Side-chain substitutions in a nanobody against a Listeria DUF4313 protein

The target is a DUF4313 domain-containing protein from Listeria: MKSQQTFMVEVTFYSNARKTVPEAGYRPHFVMELDEEREYLGVEIYDIEVDALDSAGYAMCSFLYEQEGVGYSKIRPNKSFKVMEGASVVGRGKIIKFPID

The starting nanobody, numbered sequentially rather than by an antibody scheme, is: QVQLQESGGGLVQAGGSLRLSCAASGFISSKALLGWYRQAPGKEREFVAAITGSRSTYYADSVKGRFTISRDNAKNTVYLQMNSLKPEDTAVYYCAALNNAGGELNDYWGQGTQVTVSS

Structure prediction before any mutation:
């Protein structure tokens, strides 16, 4: 079985939507900014280096449902996304290669 | 402004070892992501290794078990210990930093150091 694919993001969490920066093991959905289907992509964020709300930092992510295969191909370098907790937009980010090109 | 300078490259026979160093001038956050990329002739630059502020480490599959990244925040330096070197490891190795200071992320790159592994 192939390893679950990992990817790196720049991410900001909004103070008007959260009280704290999430801890490692956080499992939100990403919705890619230009995705007309508005597909909710389940991810795990397992390494978060963000100092404060409303400040950009970086994080390491993996796909939650690698066997589905659907939609995760939308996660590609330089693509932007919203961070979702249910229907709430709690942050934004961009897929990056390490380091940012 | 941050500047990065690699050292420790050179010529080594297959099976040998090298230790690369990268010293940063200027301010580097203790949370900064530090790492190494490499580029062989005619190929795209590829990820080699990274170390986070919390000291989590990440490696490309092709180097796992052979290369070790470490950082010394007091010296603003990141290291790459390269063991069991193969001719396929021949490349220019670049130090990189993703510095999260001032609420923004900025990336910095070194000029590169040549590593040549002869058979």
């Amino acid at each position: 079985m192939k390893s679950q694919q990992t990817f790196m993001v720049e991410v900001t969490f909004y103070s008007n939507a959260r009280k704290t920066v999430p801890e490692a093991g956080y499992r939100p959905h990403f919705v890619m900014e230009l995705d007309e289907e508005r597909e909710y992509l389940g991810v795990e964020i397992y390494d978060i280096e963000v100092d404060a709300l409303d400040s950009a930092g970086y994080a390491m992510c993996s796909f939650l449902y690698e066997q589905e295969g659907v939609g995760y191909s939308k996660i590609r370098p330089n693509k932007s996304f919203k961070v979702m907790e249910g229907a709430s937009v709690v942050g934004r980010g961009k897929i990056i290669k390490f380091p940012i090109d | 402004q941050v500047q990065l300078q690699e050292s420790g490259g050179g010529l080594v026979q297959a099976g040998g070892s090298l230790r690369l160093s990268c010293a940063a001038s200027g301010f580097i956050s203790s949370k900064a992501l530090l790492g190494w990329y490499r580029q062989a002739p005619g190929k795209e630059r590829e990820f080699v290794a990274a170390i986070t502020g919390s000291r989590s480490t990440y490696y490309a599959d092709s180097v796992k078990g052979r290369f070790t990244i470490s950082r010394d925040n007091a010296k603003n330096t990141v290291y790459l210990q390269m063991n069991s070197l193969k001719p396929e490891d021949t490349a220019v190795y670049y130090c990189a930093a993703l510095n999260n200071a001032g609420g923004e992320l900025n990336d910095y790159w070194g000029q590169g150091t040549q590593v040549t592994v002869s058979s």

All structures and effects on binding are computed predictions, plausible but unmeasured.

Round 1. Ser56Asp, in CDR2, ranks worse than the starting design. The serine hydrogen-bonds to target Asp47, whereas the variant cannot be placed reliably. Repulsion between neighbouring carboxylates is a likely cause.

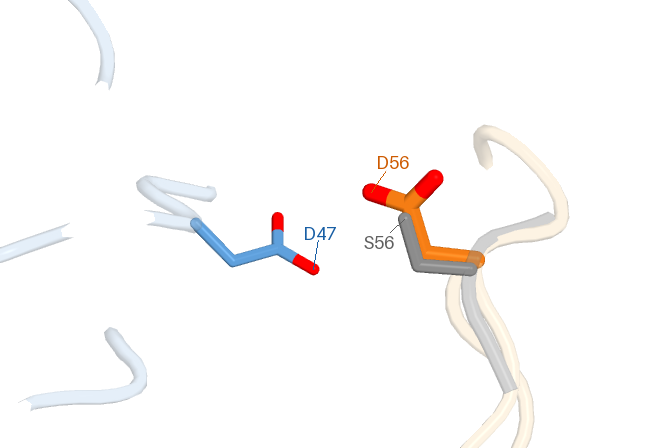
Ser56Asp overlaid on the earlier pose near target Asp47, with the old side chain gray, the new orange and target residues blue. Dashes in these pictures mark polar contacts in a single prediction; only those that persist from model to model count as bonds in the text.

Round 2. Ala32Trp, Leu33Asn and Ser54Asn together score far below the starting design. Originally, Ala32 grazes target Tyr58, Leu33 rests against target Met8, Tyr58 and Phe98, and Ser54 hydrogen-bonds to target Glu49. The new pose is uncertain. Asn33 may be too polar for that hydrophobic patch, although its effect is not isolated.

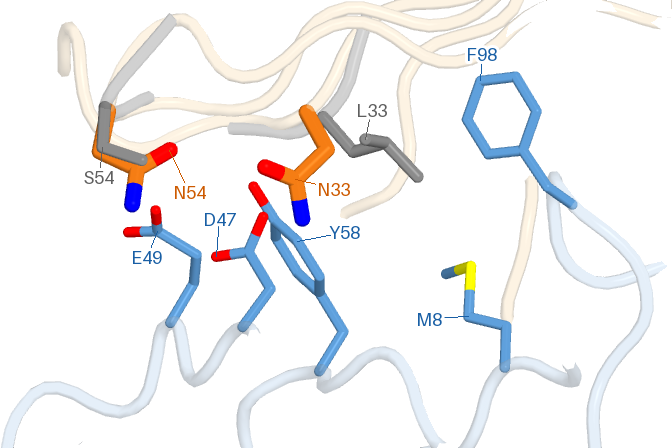
Leu33Asn and Ser54Asn overlaid on the earlier pose, with target Met8, Glu49, Tyr58 and Phe98.

Round 3. With Leu98Val in CDR3, the modelled interaction gets much weaker. Leucine reaches target Tyr58 and Ile100, while valine yields no dependable complex. Both are hydrophobic, so length or shape probably matters here.

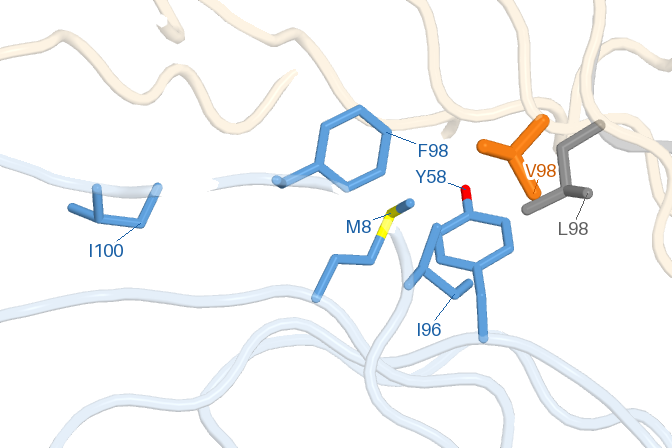
Leu98Val beside target Tyr58, Phe98 and Ile100.

Round 4. Combining Leu33Phe, Ala50Val and Ser56Asp is predicted to be strongly deleterious. Leu33 and Ala50 both lie against target Phe98, where larger replacements may cause crowding, and Asp56 was already unfavourable alone. No trustworthy pose emerges to help separate these effects.

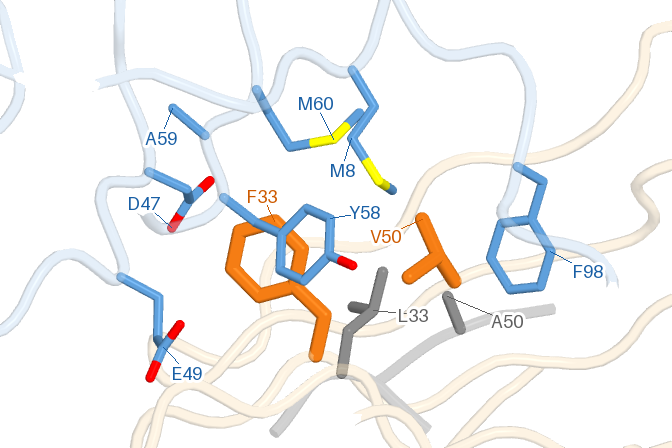
Leu33Phe and Ala50Val near target Met8, Tyr58 and Phe98.

Round 5. Leu34Lys ranks far worse than the starting design. Leu34 only brushes target Phe98 and the variant's placement is unresolved, so contacts explain little. This position normally faces the nanobody's core, where a charge could disturb the fold.

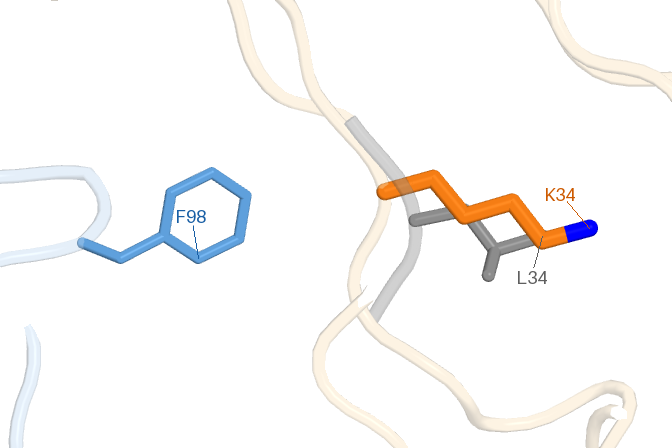
Leu34Lys with target Phe98.

Round 6. Asp107Tyr, in CDR3, scores above the starting design and gives the new working design. The aspartate scarcely reaches target Ile100, whereas the tyrosine lies against target Phe98. An aromatic ring presumably suits this nonpolar loop better, even though packing is lost between binder Tyr58 and target Tyr46, and between binder Leu105 and target Tyr58.

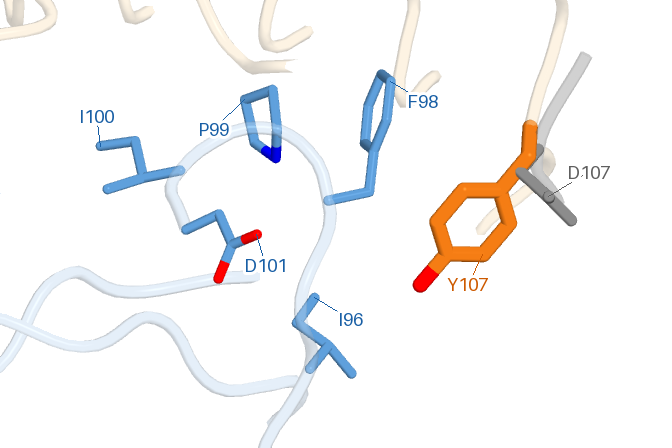
Asp107Tyr beside target Phe98, Pro99 and Ile100.

Round 7. Thr57Val, Ala97Arg and Gly103Ser make the modelled interaction much weaker than that of the working design. Thr57 and Ala97 have little or no target contact, but Gly103 forms a main-chain hydrogen bond with target Ala56. The variant has no reliable pose. Serine might strain the loop, or arginine might disrupt its base.

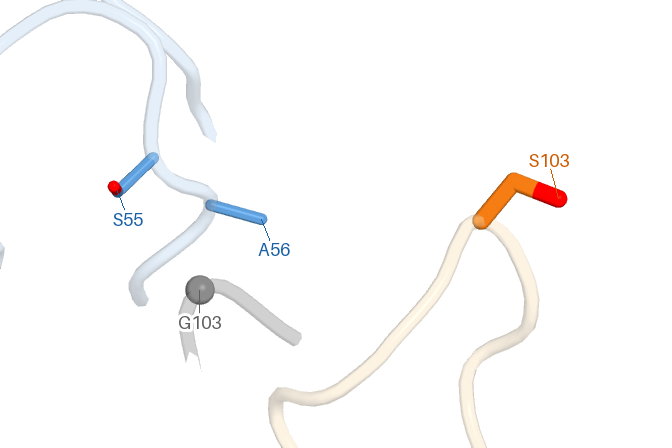
Gly103Ser overlaid on the earlier pose, with target Ser55 and Ala56.

Round 8. Leu33Ala, Ser56Arg and Asn100Leu are together predicted to be strongly beneficial, and all enter the working design. Ala33 keeps contact with target Tyr58 and Phe98 but releases Met8. Arg56 replaces a hydrogen bond to target Asp47 with packing against that residue and Tyr46. Leu100 trades a hydrogen bond to the backbone of target Glu49 for contact with target Tyr58.

Nearby, binder Lys31 moves its salt bridge from target Glu49 to Asp51, Thr52 gains a hydrogen bond to target Asp47, and Ser54 loses one to target Glu49. Better coverage of the two target tyrosines may explain the gain, but no single substitution can be credited.

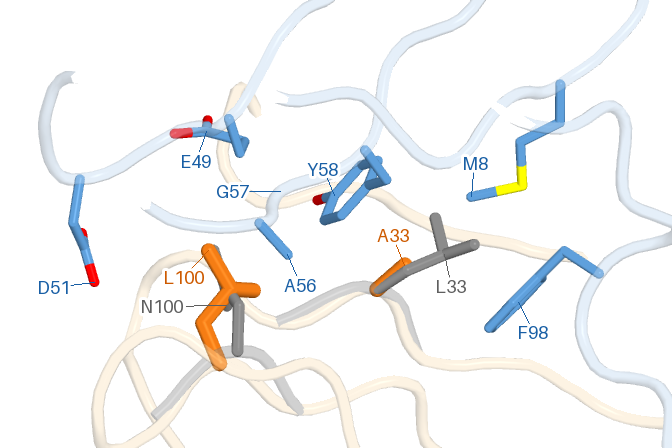
Leu33Ala and Asn100Leu among target Met8, Glu49, Tyr58 and Phe98.

Round 9. Ala33Leu, Thr52Tyr and Gly103Val score far below the working design. With no credible pose, the cause is conjectural. Tyrosine may be too large where Thr52 meets target Asp47 and Tyr58, or valine may distort the backbone pairing with target Ala56. Leu33, by contrast, was accommodated in earlier designs.

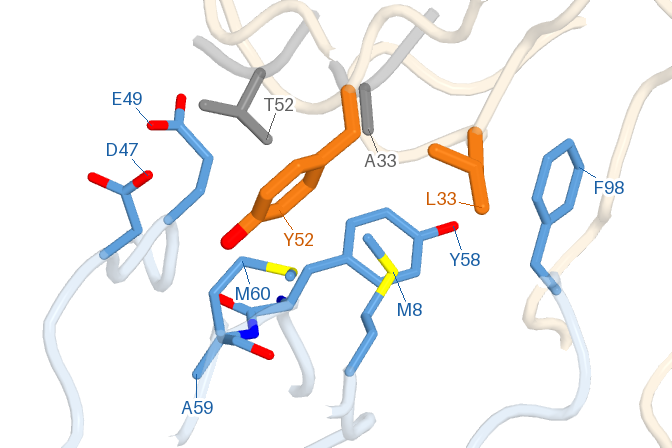
Thr52Tyr and Ala33Leu near target Asp47, Tyr58 and Phe98.

Round 10. Leu34Phe is predicted to be neutral and is not retained. Either residue makes only marginal contact with target Phe98. Set beside the lysine result, this suggests a need for hydrophobicity, with some freedom in size.

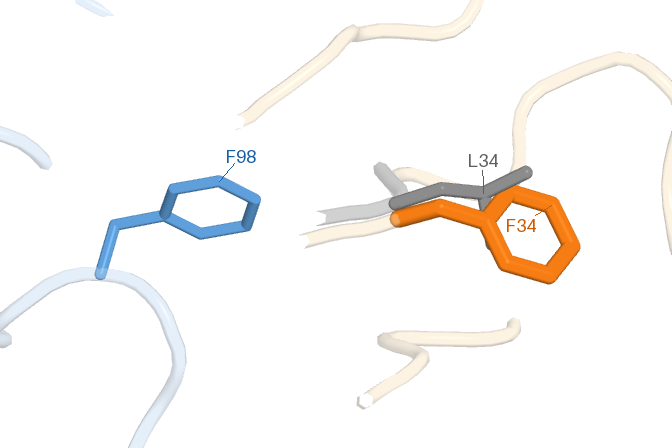
Leu34Phe with target Phe98.

Round 11. The variant carrying Ala33Asp, Thr52Glu and Arg56Lys ranks far worse. Its placement is uncertain, but the previous pose would put one new carboxylate by target Tyr58 and Phe98 and another by target Asp47. Charge burial and repulsion seem likelier causes than the conservative change to lysine.

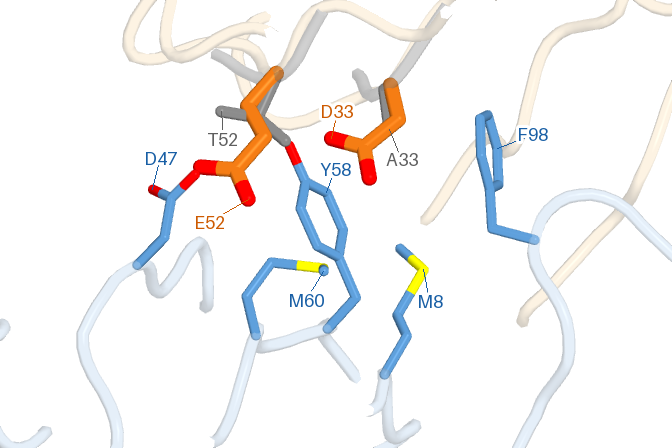
Ala33Asp and Thr52Glu overlaid on the earlier pose, with target Asp47, Tyr58 and Phe98.

Round 12. With Lys31Arg, Thr52His and Ser54Asn, the modelled interaction gets much weaker. The original residues make polar contacts with target Asp47, Glu49, Asp51 and Tyr58. The nanobody now sits differently, with Arg31 against target Ala24 and Asp47, His52 against target Tyr46, and Asn54 lacking a steady partner. The original network probably helps set the orientation.

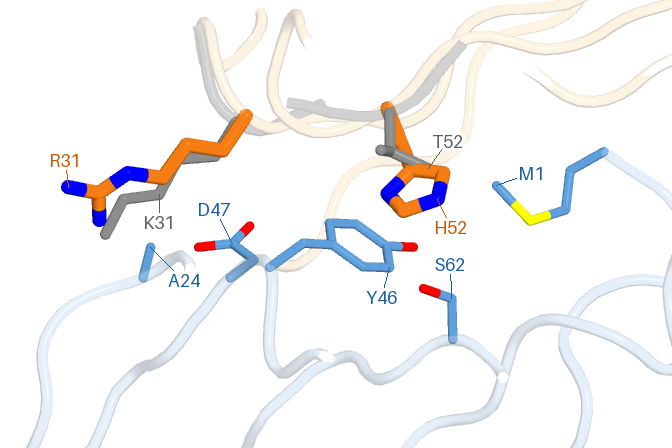
Lys31Arg and Thr52His near target Ala24, Tyr46 and Asp47, with the old binder overlaid on the new pose.

Round 13. Gly53Ala, Arg56His and Leu105Phe are jointly predicted to be strongly deleterious. Each nevertheless adds a contact: Ala53 touches target Glu49, His56 hydrogen-bonds to target Asp47, and Phe105 reaches target Tyr58. Losses elsewhere may outweigh these gains. Binder Ser54 and Tyr58 lose hydrogen bonds to target Glu49 and Asp47, respectively, and binder Leu100 leaves target Tyr58.

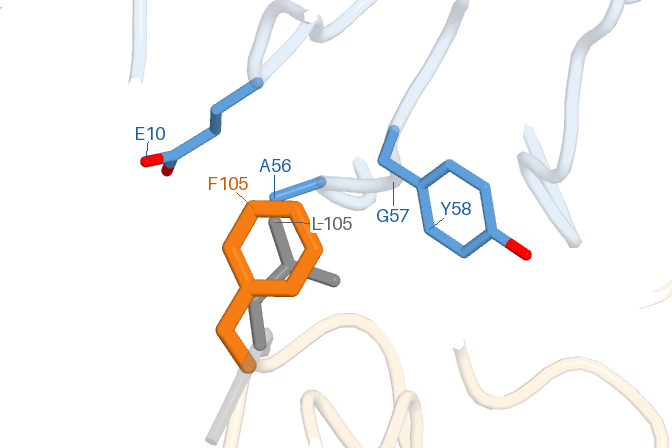
Leu105Phe beside target Glu10, Ala56, Gly57 and Tyr58.

Round 14. Ala33Leu alone ranks about level with the working design, which keeps alanine. Leucine adds contacts with target Met8 and Met60, and binder Arg56 gains a salt bridge to target Asp47, but binder Ala50 and Ala96 lose touch with target Phe98 and Pro99. By inference, the gain in round 8 owes more to Arg56, Leu100 or both, and the loss in round 9 to Tyr52, Val103 or both.

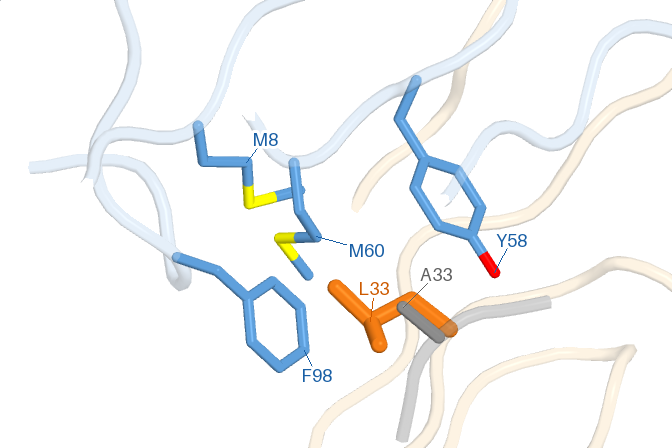
Ala33Leu among target Met8, Tyr58, Met60 and Phe98.

Round 15. Ala33Val, Asn99Asp and Gly102Arg score far below the working design. Valine adds contact with target Met8, while binder positions 99 and 102 have no steady target partner before or after. Binder Leu105, Tyr107 and Trp109 lose their respective contacts with target Ala56, Glu10 and Pro99, which suggests an indirect disturbance of CDR3.

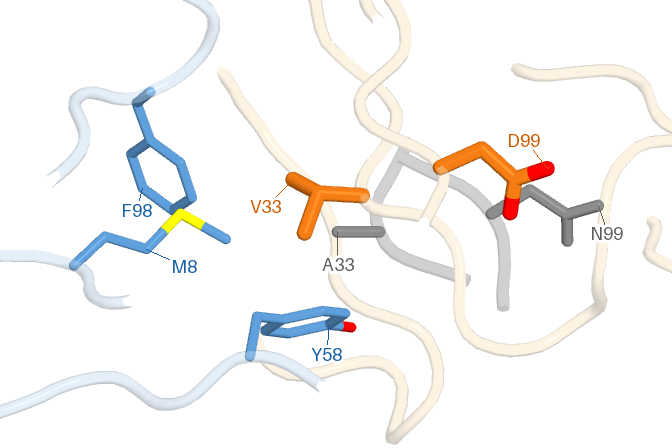
Ala33Val and Asn99Asp with target Met8, Tyr58 and Phe98.

Round 16. Gly53Tyr, Tyr58Leu and Gly103Thr rank far worse. In the working design, the two glycine backbones hydrogen-bond to target Tyr58 and Ala56, while binder Tyr58 covers target Tyr46 and Met60 and hydrogen-bonds to Asp47. No convincing complex is predicted for the variant. Leucine lacks the ring and hydroxyl, and the glycine sites may have little spare room.

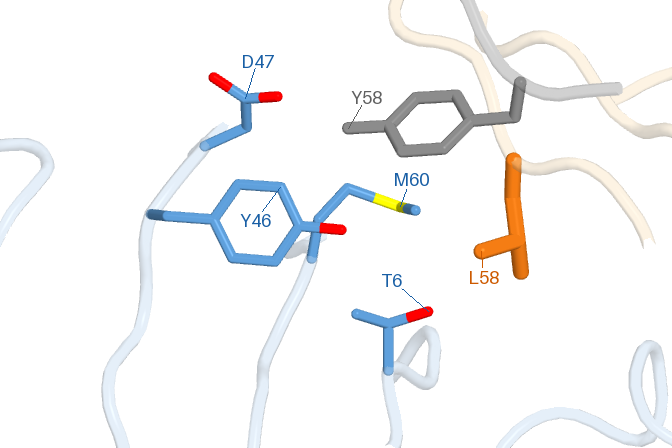
Binder Tyr58Leu near target Tyr46, Asp47 and Met60.

The best design is that of round 8, carrying Leu33Ala, Ser56Arg, Asn100Leu and Asp107Tyr. It ranks far better than the start, and its interface is predicted with moderate confidence. Its sequence is: QVQLQESGGGLVQAGGSLRLSCAASGFISSKAALGWYRQAPGKEREFVAAITGSRRTYYADSVKGRFTISRDNAKNTVYLQMNSLKPEDTAVYYCAALNLAGGELNYYWGQGTQVTVSS

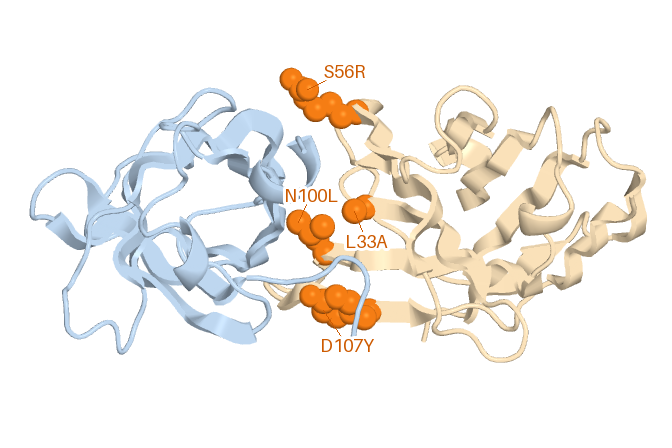
The final complex, with the target pale blue, the binder pale orange and the substituted side chains as orange spheres.

The predictions favour a binder that covers target Tyr58, Phe98 and Pro99 with nonpolar surface. On the binder, this means leucine at 98 and 100, alanine or leucine at 33, alanine at 50, and aromatic rings at 37, 107 and 109. Tyr107, the only gain shown in isolation, ends up against target Pro99 with a hydrogen bond to target Glu10. The target's acidic Asp47, Glu49 and Asp51 are best met by hydrogen-bond donors and positive side chains, here binder Lys31, Thr52, Ser54, Arg56 and Tyr58. Binder Gly53 and Gly103 supply backbone hydrogen bonds.

Single substitutions in the binder argue against aspartate at 56, lysine at 34 and shortening Leu98 to valine. Combined substitutions argue, less directly, against polar or acidic residues at 33 and added bulk at 52, 53 or 103. Extra contacts are not favoured when they come at the expense of the existing hydrogen bonds and packing.